# Reshaping a minibinder against HupK, swap by swap

The target, hydrogenase expression/formation protein HupK from Roseobacteraceae (possibly a single domain of it): MLDLDRDVSGLRAVPAPSLPLARLVEGRAVEEVADLLPRLFNLCRVAQTVALRMALGLERIETGALAAEIAREHALKLSVVWPVRLGLPVQAGQAALGGEFPDDAEGFSRYMRGEAGIAPLLRAVAARFAPGEGVCGVLPEVTPERSLTLTAQENSIAARHLAHPVMLHVERHYGRGPLWRVVARVLDLKAAEQGNLPVPHLTPEGVAIVPAARGLYAVRAEVEAGRVRDLCRVTPTDHLMADGGIMAQALASLPRAKHAEARLLVDLLDPCAPVTLEGGHHA

The starting design, an 89-residue minibinder: SDKEILLWFINRVDLGSKDEQGNKDILDIALDFLKETKSKLSEDDKKEIKKAAEKRIKELEKLIKTKDEERYFQWVKLKESFESLLKGV

The predicted pose of the binder on its target:
């Protein structure tokens, strides 16, 4: 299907080049790889370290550090990074960012009219992206069986909160877009603080699956005599950027008049590596 | 290939990031990997790696000229690291 409004200079996200991890790590000692790889990516370092150590057969670090990392990342985005991008006051030091968040649609409607927590941020997001803008259709959730497959999947923190009444409400009225994803981040902050995140686990097939601030990390390794023979890693950003995935659909759903908002949309989707935008119309 | 990995490291460094340790870790790993692999690199590979490092240095020179009070010294140190990498090729 060709849409003249969308085809004239279609918005595209160019992913960062992939690192050929297997080539980088082949032959290295398992302990060396577990230390080296998390240092390369700068973000979600605890989640990556936990996943690598599980996949490599090494002693795990405490899951409390993982929940703390996730909570800190969410709080930083909700209270500093995104408010600044939207021209709002920094909310640092606000107690209970997630603690008073509504648990049903009626409460959410009242919350959105008030000044508690992150309500001003949510209103700003809703003002910049109308229903149907920056949205993705329903994608498969990550399962162990497809976790290492680079197809379009909902590998995001939203996948952990799909049944929450506020998530259902926002999905119905706005779609799976920026507002839906920022709501998911507040809910995930609450879950991290309450000890309610998914538990890291190693599948019988040797795939380590670990929750992170952006979704799930999946890692599998082949080890021989304490040395790595092969490594496969798939991250939330890999699925985000997959063909027909969240990023592609979100950008495609922006009307031409909103192409100036594309950078903000990308920022709200929170890739862990820089994304270059190409194409589109810009006044 | 080993050239592609080295190019990845060179281009991975985020000049806008305030994470000095993260950028340093990336370049330290790149330097170690270069030392392990440089004898296997073709002359064409070495030229590509040098060109990529020189591009990053030129970008840093432009940033340093802005005299940003918070970032100036970070960028100077980062440029020195890229210069060390360039010399190692």
């Amino acid at each position: 299907m060709l849409d003249l409004d969308r085809d004239v200079s279609g918005l595209r996200a160019v992913p960062a080049p992939s690192l050929p991890l297997a080539r980088l790590v082949e032959g290295r000692a398992v302990e060396e790889v577990a230390d080296l790889l998390p240092r390369l990516f700068n973000l979600c370092r605890v989640a990556q370290t936990v996943a690598l150590r599980m996949a490599l057969g090494l002693e795990r670090i405490e899951t409390g550090a993982l929940a703390a990392e996730i909570a800190r990342e969410h709080a930083l985005k909700l209270s500093v990074v995104w408010p600044v991008r939207l021209g709002l006051p920094v909310q640092a030091g606000q107690a209970a960012l997630g603690g008073e968040f509504p648990d049903d649609a009626e409460g959410f409607s009242r919350y959105m009219r008030g000044e508690a927590g992150i309500a001003p941020l949510l209103r700003a997001v809703a003002a910049r992206f109308a229903p149907g803008e920056g949205v993705c259709g329903v994608l498969p959730e990550v399962t162990p069986e497809r976790s290492l497959t680079l197809t379009a999947q909902e590998n995001s923190i939203a996948a952990r909160h799909l049944a929450h009444p506020v998530m259902l409400h926002v999905e119905r009225h706005y779609g799976r877009g920026p507002l839906w994803r920022v709501v998911a981040r507040v809910l995930d902050l609450k879950a991290a603080e309450q000890g309610n995140l998914p538990v890291p686990h190693l599948t019988p097939e040797g795939v380590a699956i670990v929750p992170a601030a952006r979704g799930l990390y999946a890692v599998r390794a082949e080890v021989e005599a304490g040395r790595v023979r092969d490594l496969c890693r798939v991250t939330p950003t890999d699925h985000l950027m997959a063909d027909g995935g969240i990023m592609a659909q979100a950008l495609a759903s922006l009307p031409r008049a909103k192409h100036a908002e594309a950078r903000l949309l990308v920022d709200l989707l929170d890739p862990c590596a820089p994304v270059t935008l190409e194409g589109g119309h810009h006044a | 290939s080993d050239k592609e990995i080295l190019l990845w490291f060179i281009n991975r460094v985020d000049l806008g990031s305030k994470d000095e340790q993260g950028n340093k870790d990336i370049l330290d790993i790149a330097l170690d990997f270069l030392k392990e692999t440089k004898s296997k690199l073709s002359e064409d590979d070495k030229k590509e790696i040098k060109k990529a490092a020189e591009k990053r240095i030129k970008e840093l020179e432009k940033l340093i000229k802005t005299k940003d009070e918070e970032r100036y010294f970070q960028w100077v140190k980062l440029k020195e690291s890229f210069e060390s990498l360039l010399k190692g090729v």

The site on HupK combined a loop, P17 to P20, with a hydrophobic patch that included L24, L36, L40 and F41. Arginines R23, R28, R39 and R45 lay alongside. The binder approached with its first two helices.

All structures and outcomes here were predicted by a model, and none was measured in an experiment. In each round, a script made swaps in the current lead, the best design up to that point.

## Round 1: W8S

The swap W8S, in helix 1, was expected to reduce affinity. The tryptophan had rested against HupK's P17, L19 and F41 and hydrogen-bonded to the backbone of P17. With serine, the binder could not be placed reliably, probably because so short a side chain could neither cover that surface nor reach the backbone.

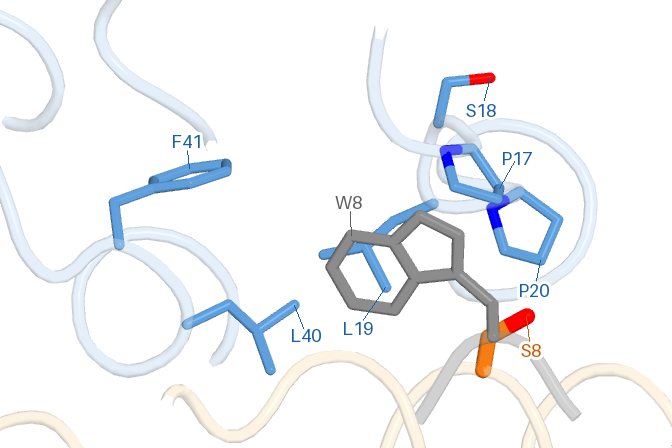
W8S beside HupK's P17, L19 and F41, with the old side chain in gray, the new one in orange and target residues in blue. Each close-up shows one of several predicted models, with close polar atoms joined by dashes; only those that persist from model to model count as bonds in the text.

## Round 2: I5V and L6M

Together, I5V and L6M in helix 1 were expected to enhance affinity, and both were kept. Isoleucine had touched HupK's L19 and P20, whereas the smaller valine met P20, R23 and L24. The binder's D2 also settled against R23, its salt-bridge partner. Position 6 made no consistent contact before or after, so a better fit around valine seemed plausible, but the swaps were never separated.

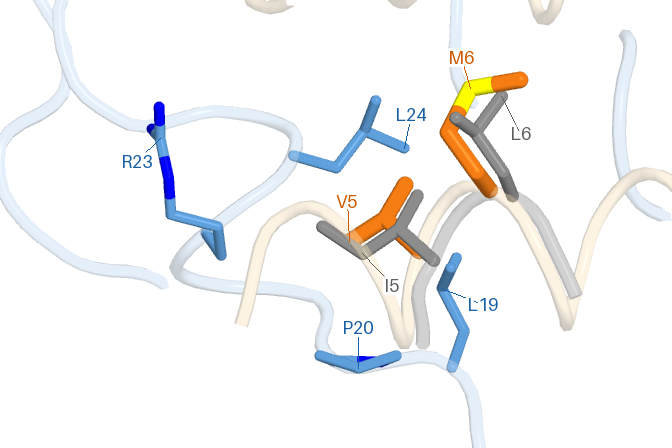
I5V and L6M, shown with HupK's L19, P20, R23 and L24.

## Round 3: E4N and F33I

Pairing E4N with F33I was expected to reduce affinity sharply. In the current lead, E4 on helix 1 lay against HupK's P20, and F33 on helix 2 against its L24. The variant had no dependable binding arrangement, and either change could have been responsible.

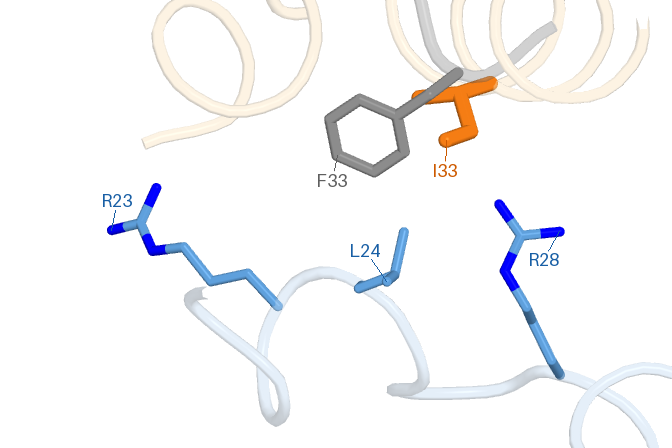
F33I near HupK's R23, L24 and R28.

## Round 4: I29V

I29V, in helix 2, was expected to leave affinity about the same, so the current lead stayed. Isoleucine had reached HupK's L36, R39 and L40. Valine, one carbon smaller, let go of R39 but kept both leucines, which suggested that they were the more important partners.

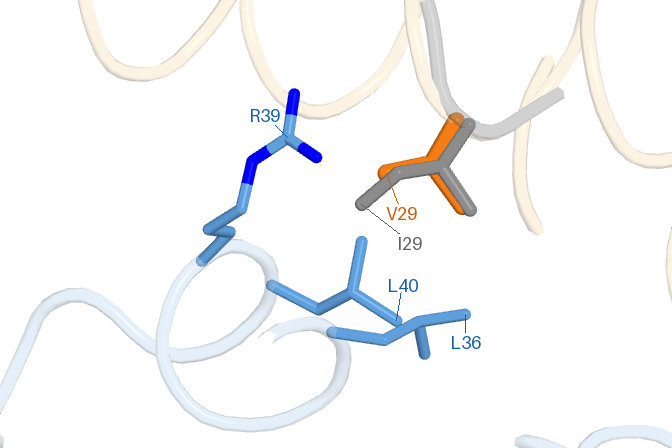
I29V with HupK's L36, R39 and L40.

## Round 5: W8K

A large reduction in affinity was expected from W8K. The current lead's tryptophan lay on HupK's S18, L19 and F41 and bonded to the P17 backbone, while the lysine variant found no convincing placement. Lysine is long and can donate hydrogen bonds, but like serine it lacks a broad, flat ring, which this surface appeared to need.

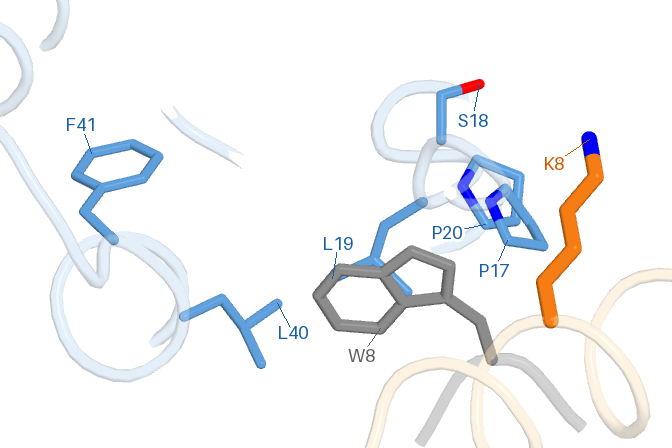
W8K beside HupK's P17 to P20 loop, L40 and F41.

## Round 6: F33Y

F33Y was expected to enhance affinity, and the variant became the current lead. Tyrosine preserved the aromatic ring and its contact with HupK's L24 while adding a hydroxyl. Elsewhere, the binder's D19 gained a hydrogen bond to the target's N42. The unchanged contact at position 33 did not itself explain the gain.

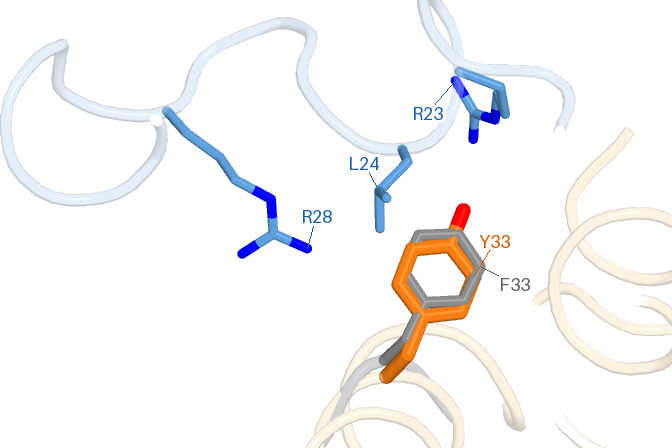
F33Y near HupK's R23, L24 and R28.

## Round 7: G22A and I29V

Combined in helix 2, G22A and I29V were expected to enhance affinity, and both were carried forward. Glycine had only grazed HupK's N42, and alanine brushed both R39 and N42. Valine again kept the target's L36 and L40 while losing R39, and the binder's D19 lost its bond to N42.

Since I29V alone had been neutral in an earlier lead, alanine was the likelier contributor. It favors helices more than glycine does and may have steadied this one.

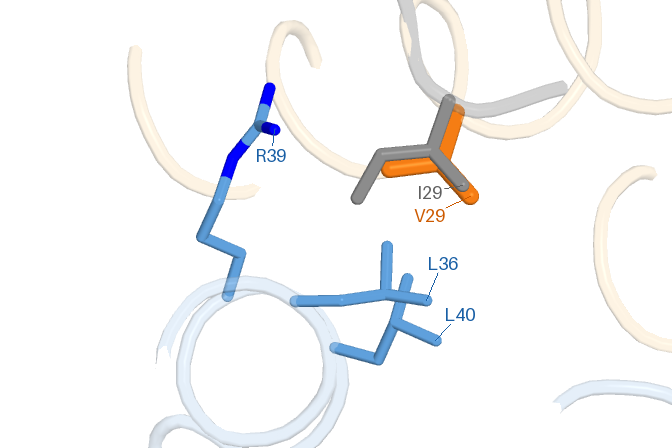
I29V alongside HupK's L36, R39 and L40.

## Round 8: V29S and E36D

V29S with E36D was expected to reduce affinity greatly. On helix 2, V29 had sat against HupK's L36 and L40, and E36 had formed a salt bridge with its R28. The model could not settle on a complex for the variant. Serine may have been too small and polar for the leucines, aspartate too short for the arginine, or both.

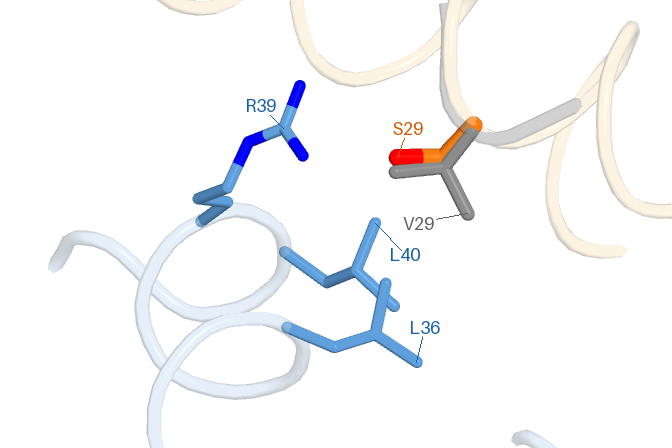
V29S laid onto the earlier design's pose, with HupK's L36, R39 and L40.

## Round 9: Y33A

Expected affinity fell steeply with Y33A. The swap removed the ring that had leaned on HupK's L24, and the binder's placement became uncertain. Phenylalanine and tyrosine had both served here, unlike alanine or the pair containing isoleucine, which pointed to a preference for a large aromatic side chain.

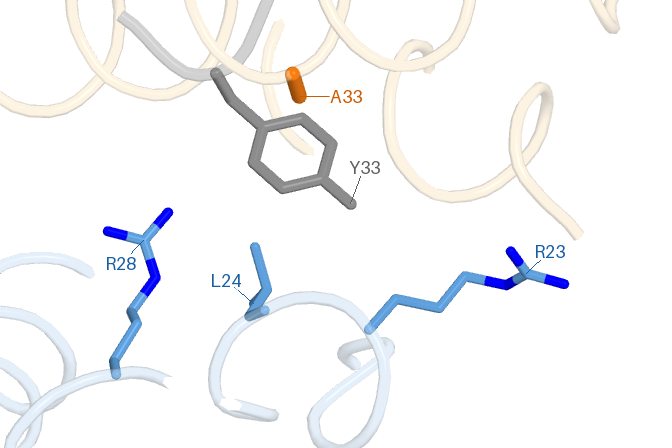
Y33A near HupK's R23, L24 and R28.

## Round 10: E48K and T66E

The helix 3 swaps E48K and T66E were expected to reduce affinity. Neither position touched the target consistently, before or after. Even so, the binder's F9 lost contact with HupK's L24, and the binder's E36 came near the target's E32, another negative charge. An indirect shift in the fit was possible, but the contacts offered no direct explanation.

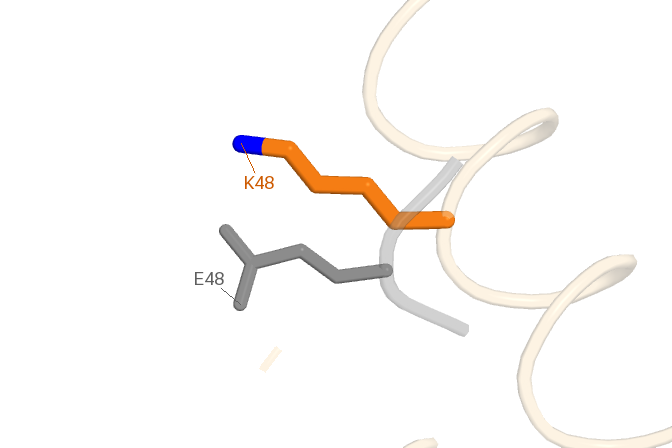
E48K, with no target residue close enough to be drawn.

## Round 11: V5K and D25E

Making V5K and D25E together was expected to reduce affinity substantially. V5 had nestled against HupK's P20 and R23, while D25, on helix 2, had lain along the target's R39 and formed a salt bridge with it. No trustworthy complex emerged for the variant. Lysine may have brought a positive charge too near R23, and glutamate, though still acidic, may have been too long for the existing fit.

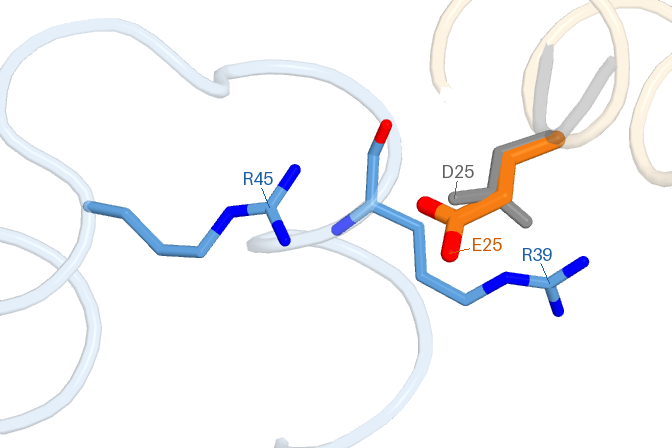
D25E laid onto the earlier design's pose, with HupK's R39 and R45.

## Round 12: D25Q and I26L

For D25Q with I26L, the expectation was much lower affinity. Glutamine removed the charge that had paired with HupK's R39, and leucine changed the branching of a side chain that had rested on its L40. The variant could not be positioned with confidence, and the effects of charge and shape could not be told apart.

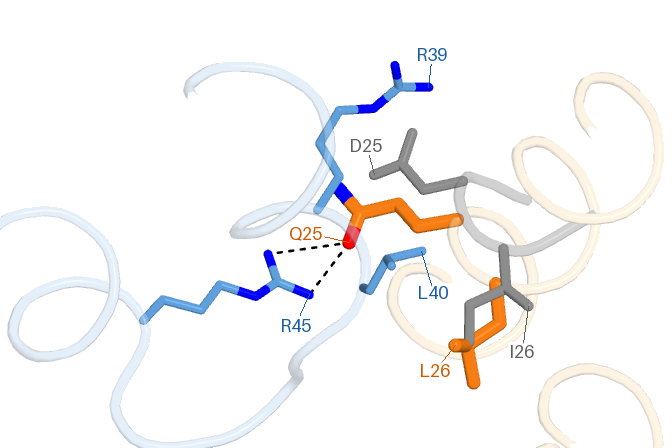
D25Q and I26L with HupK's R39, L40 and R45.

## Round 13: S1N and E36K

S1N plus E36K was expected to reduce affinity by a wide margin. S1, at the binder's tip, had only skimmed HupK's P20 and R23, whereas E36 had paired with its R28. The variant's binding mode was unresolved. Reversing the charge opposite an arginine was the more obvious suspect, although it was not tested alone.

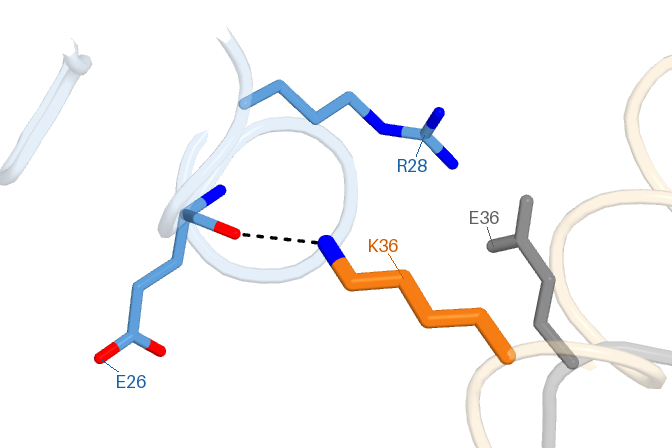
E36K near HupK's E26 and R28.

## Round 14: F9M

F9M, in helix 1, was expected to enhance affinity and was kept. Phenylalanine had touched HupK's L24 and L40, and methionine retained only L40. New contacts appeared along the binder's helix 2: the A22 backbone hydrogen-bonded to the target's N42, D28 formed a salt bridge with the target's R39, and V29 reached that same arginine. The slimmer, more flexible methionine may have let the neighboring helix sit closer.

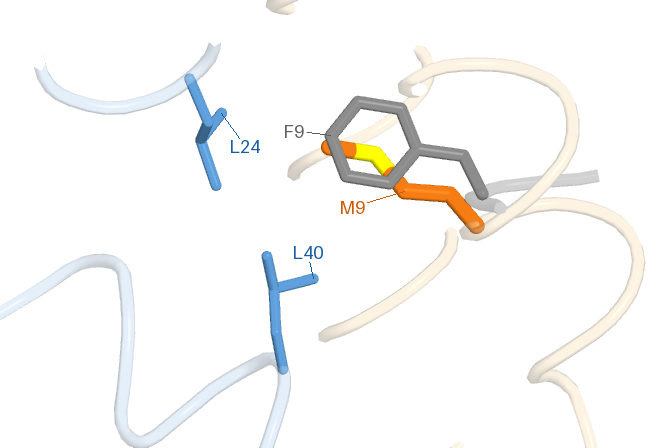
F9M with HupK's L24 and L40.

## The design with I5V, L6M, F9M, G22A, I29V and F33Y

The lead from round 14 was the best overall. Its interface was modelled with confidence, and its six swaps together were expected to enhance affinity greatly over the start.

The final sequence: SDKEVMLWMINRVDLGSKDEQANKDILDVALDYLKETKSKLSEDDKKEIKKAAEKRIKELEKLIKTKDEERYFQWVKLKESFESLLKGV

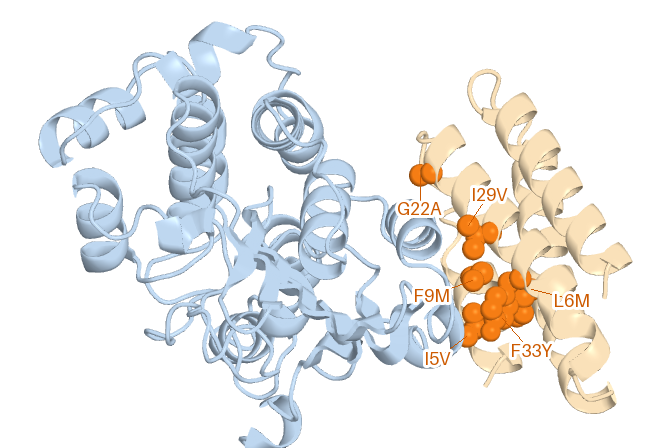
The whole final complex, with HupK in pale blue, the binder in pale orange and side chains that differ from the start as orange spheres.

## What HupK wanted from a binder

The predictions favored a hydrophobic face spread across two helices. On helix 1, that meant tryptophan at position 8 to cover HupK's L19 and F41 and bond to its P17 backbone, a compact valine at 5, and methionine over phenylalanine at 9. On helix 2, it meant an aromatic ring at 33, preferably tyrosine, against the target's L24. The binder's I26 and either valine or isoleucine at 29 covered the target's L40, and alanine appeared to suit position 22.

Around that face, the favored design set acidic side chains against HupK's arginines: D2 with R23, D25 with R39 and R45, D28 with R39, and E36 with R28.

The predictions argued most directly against removing the rings at positions 8 and 33. With less certainty, because the swaps came in pairs, they also disfavored lysine at 5, serine at 29, and changes to the charge or length of D25 and E36. Even swaps away from the interface, on helix 3, could lower predicted affinity.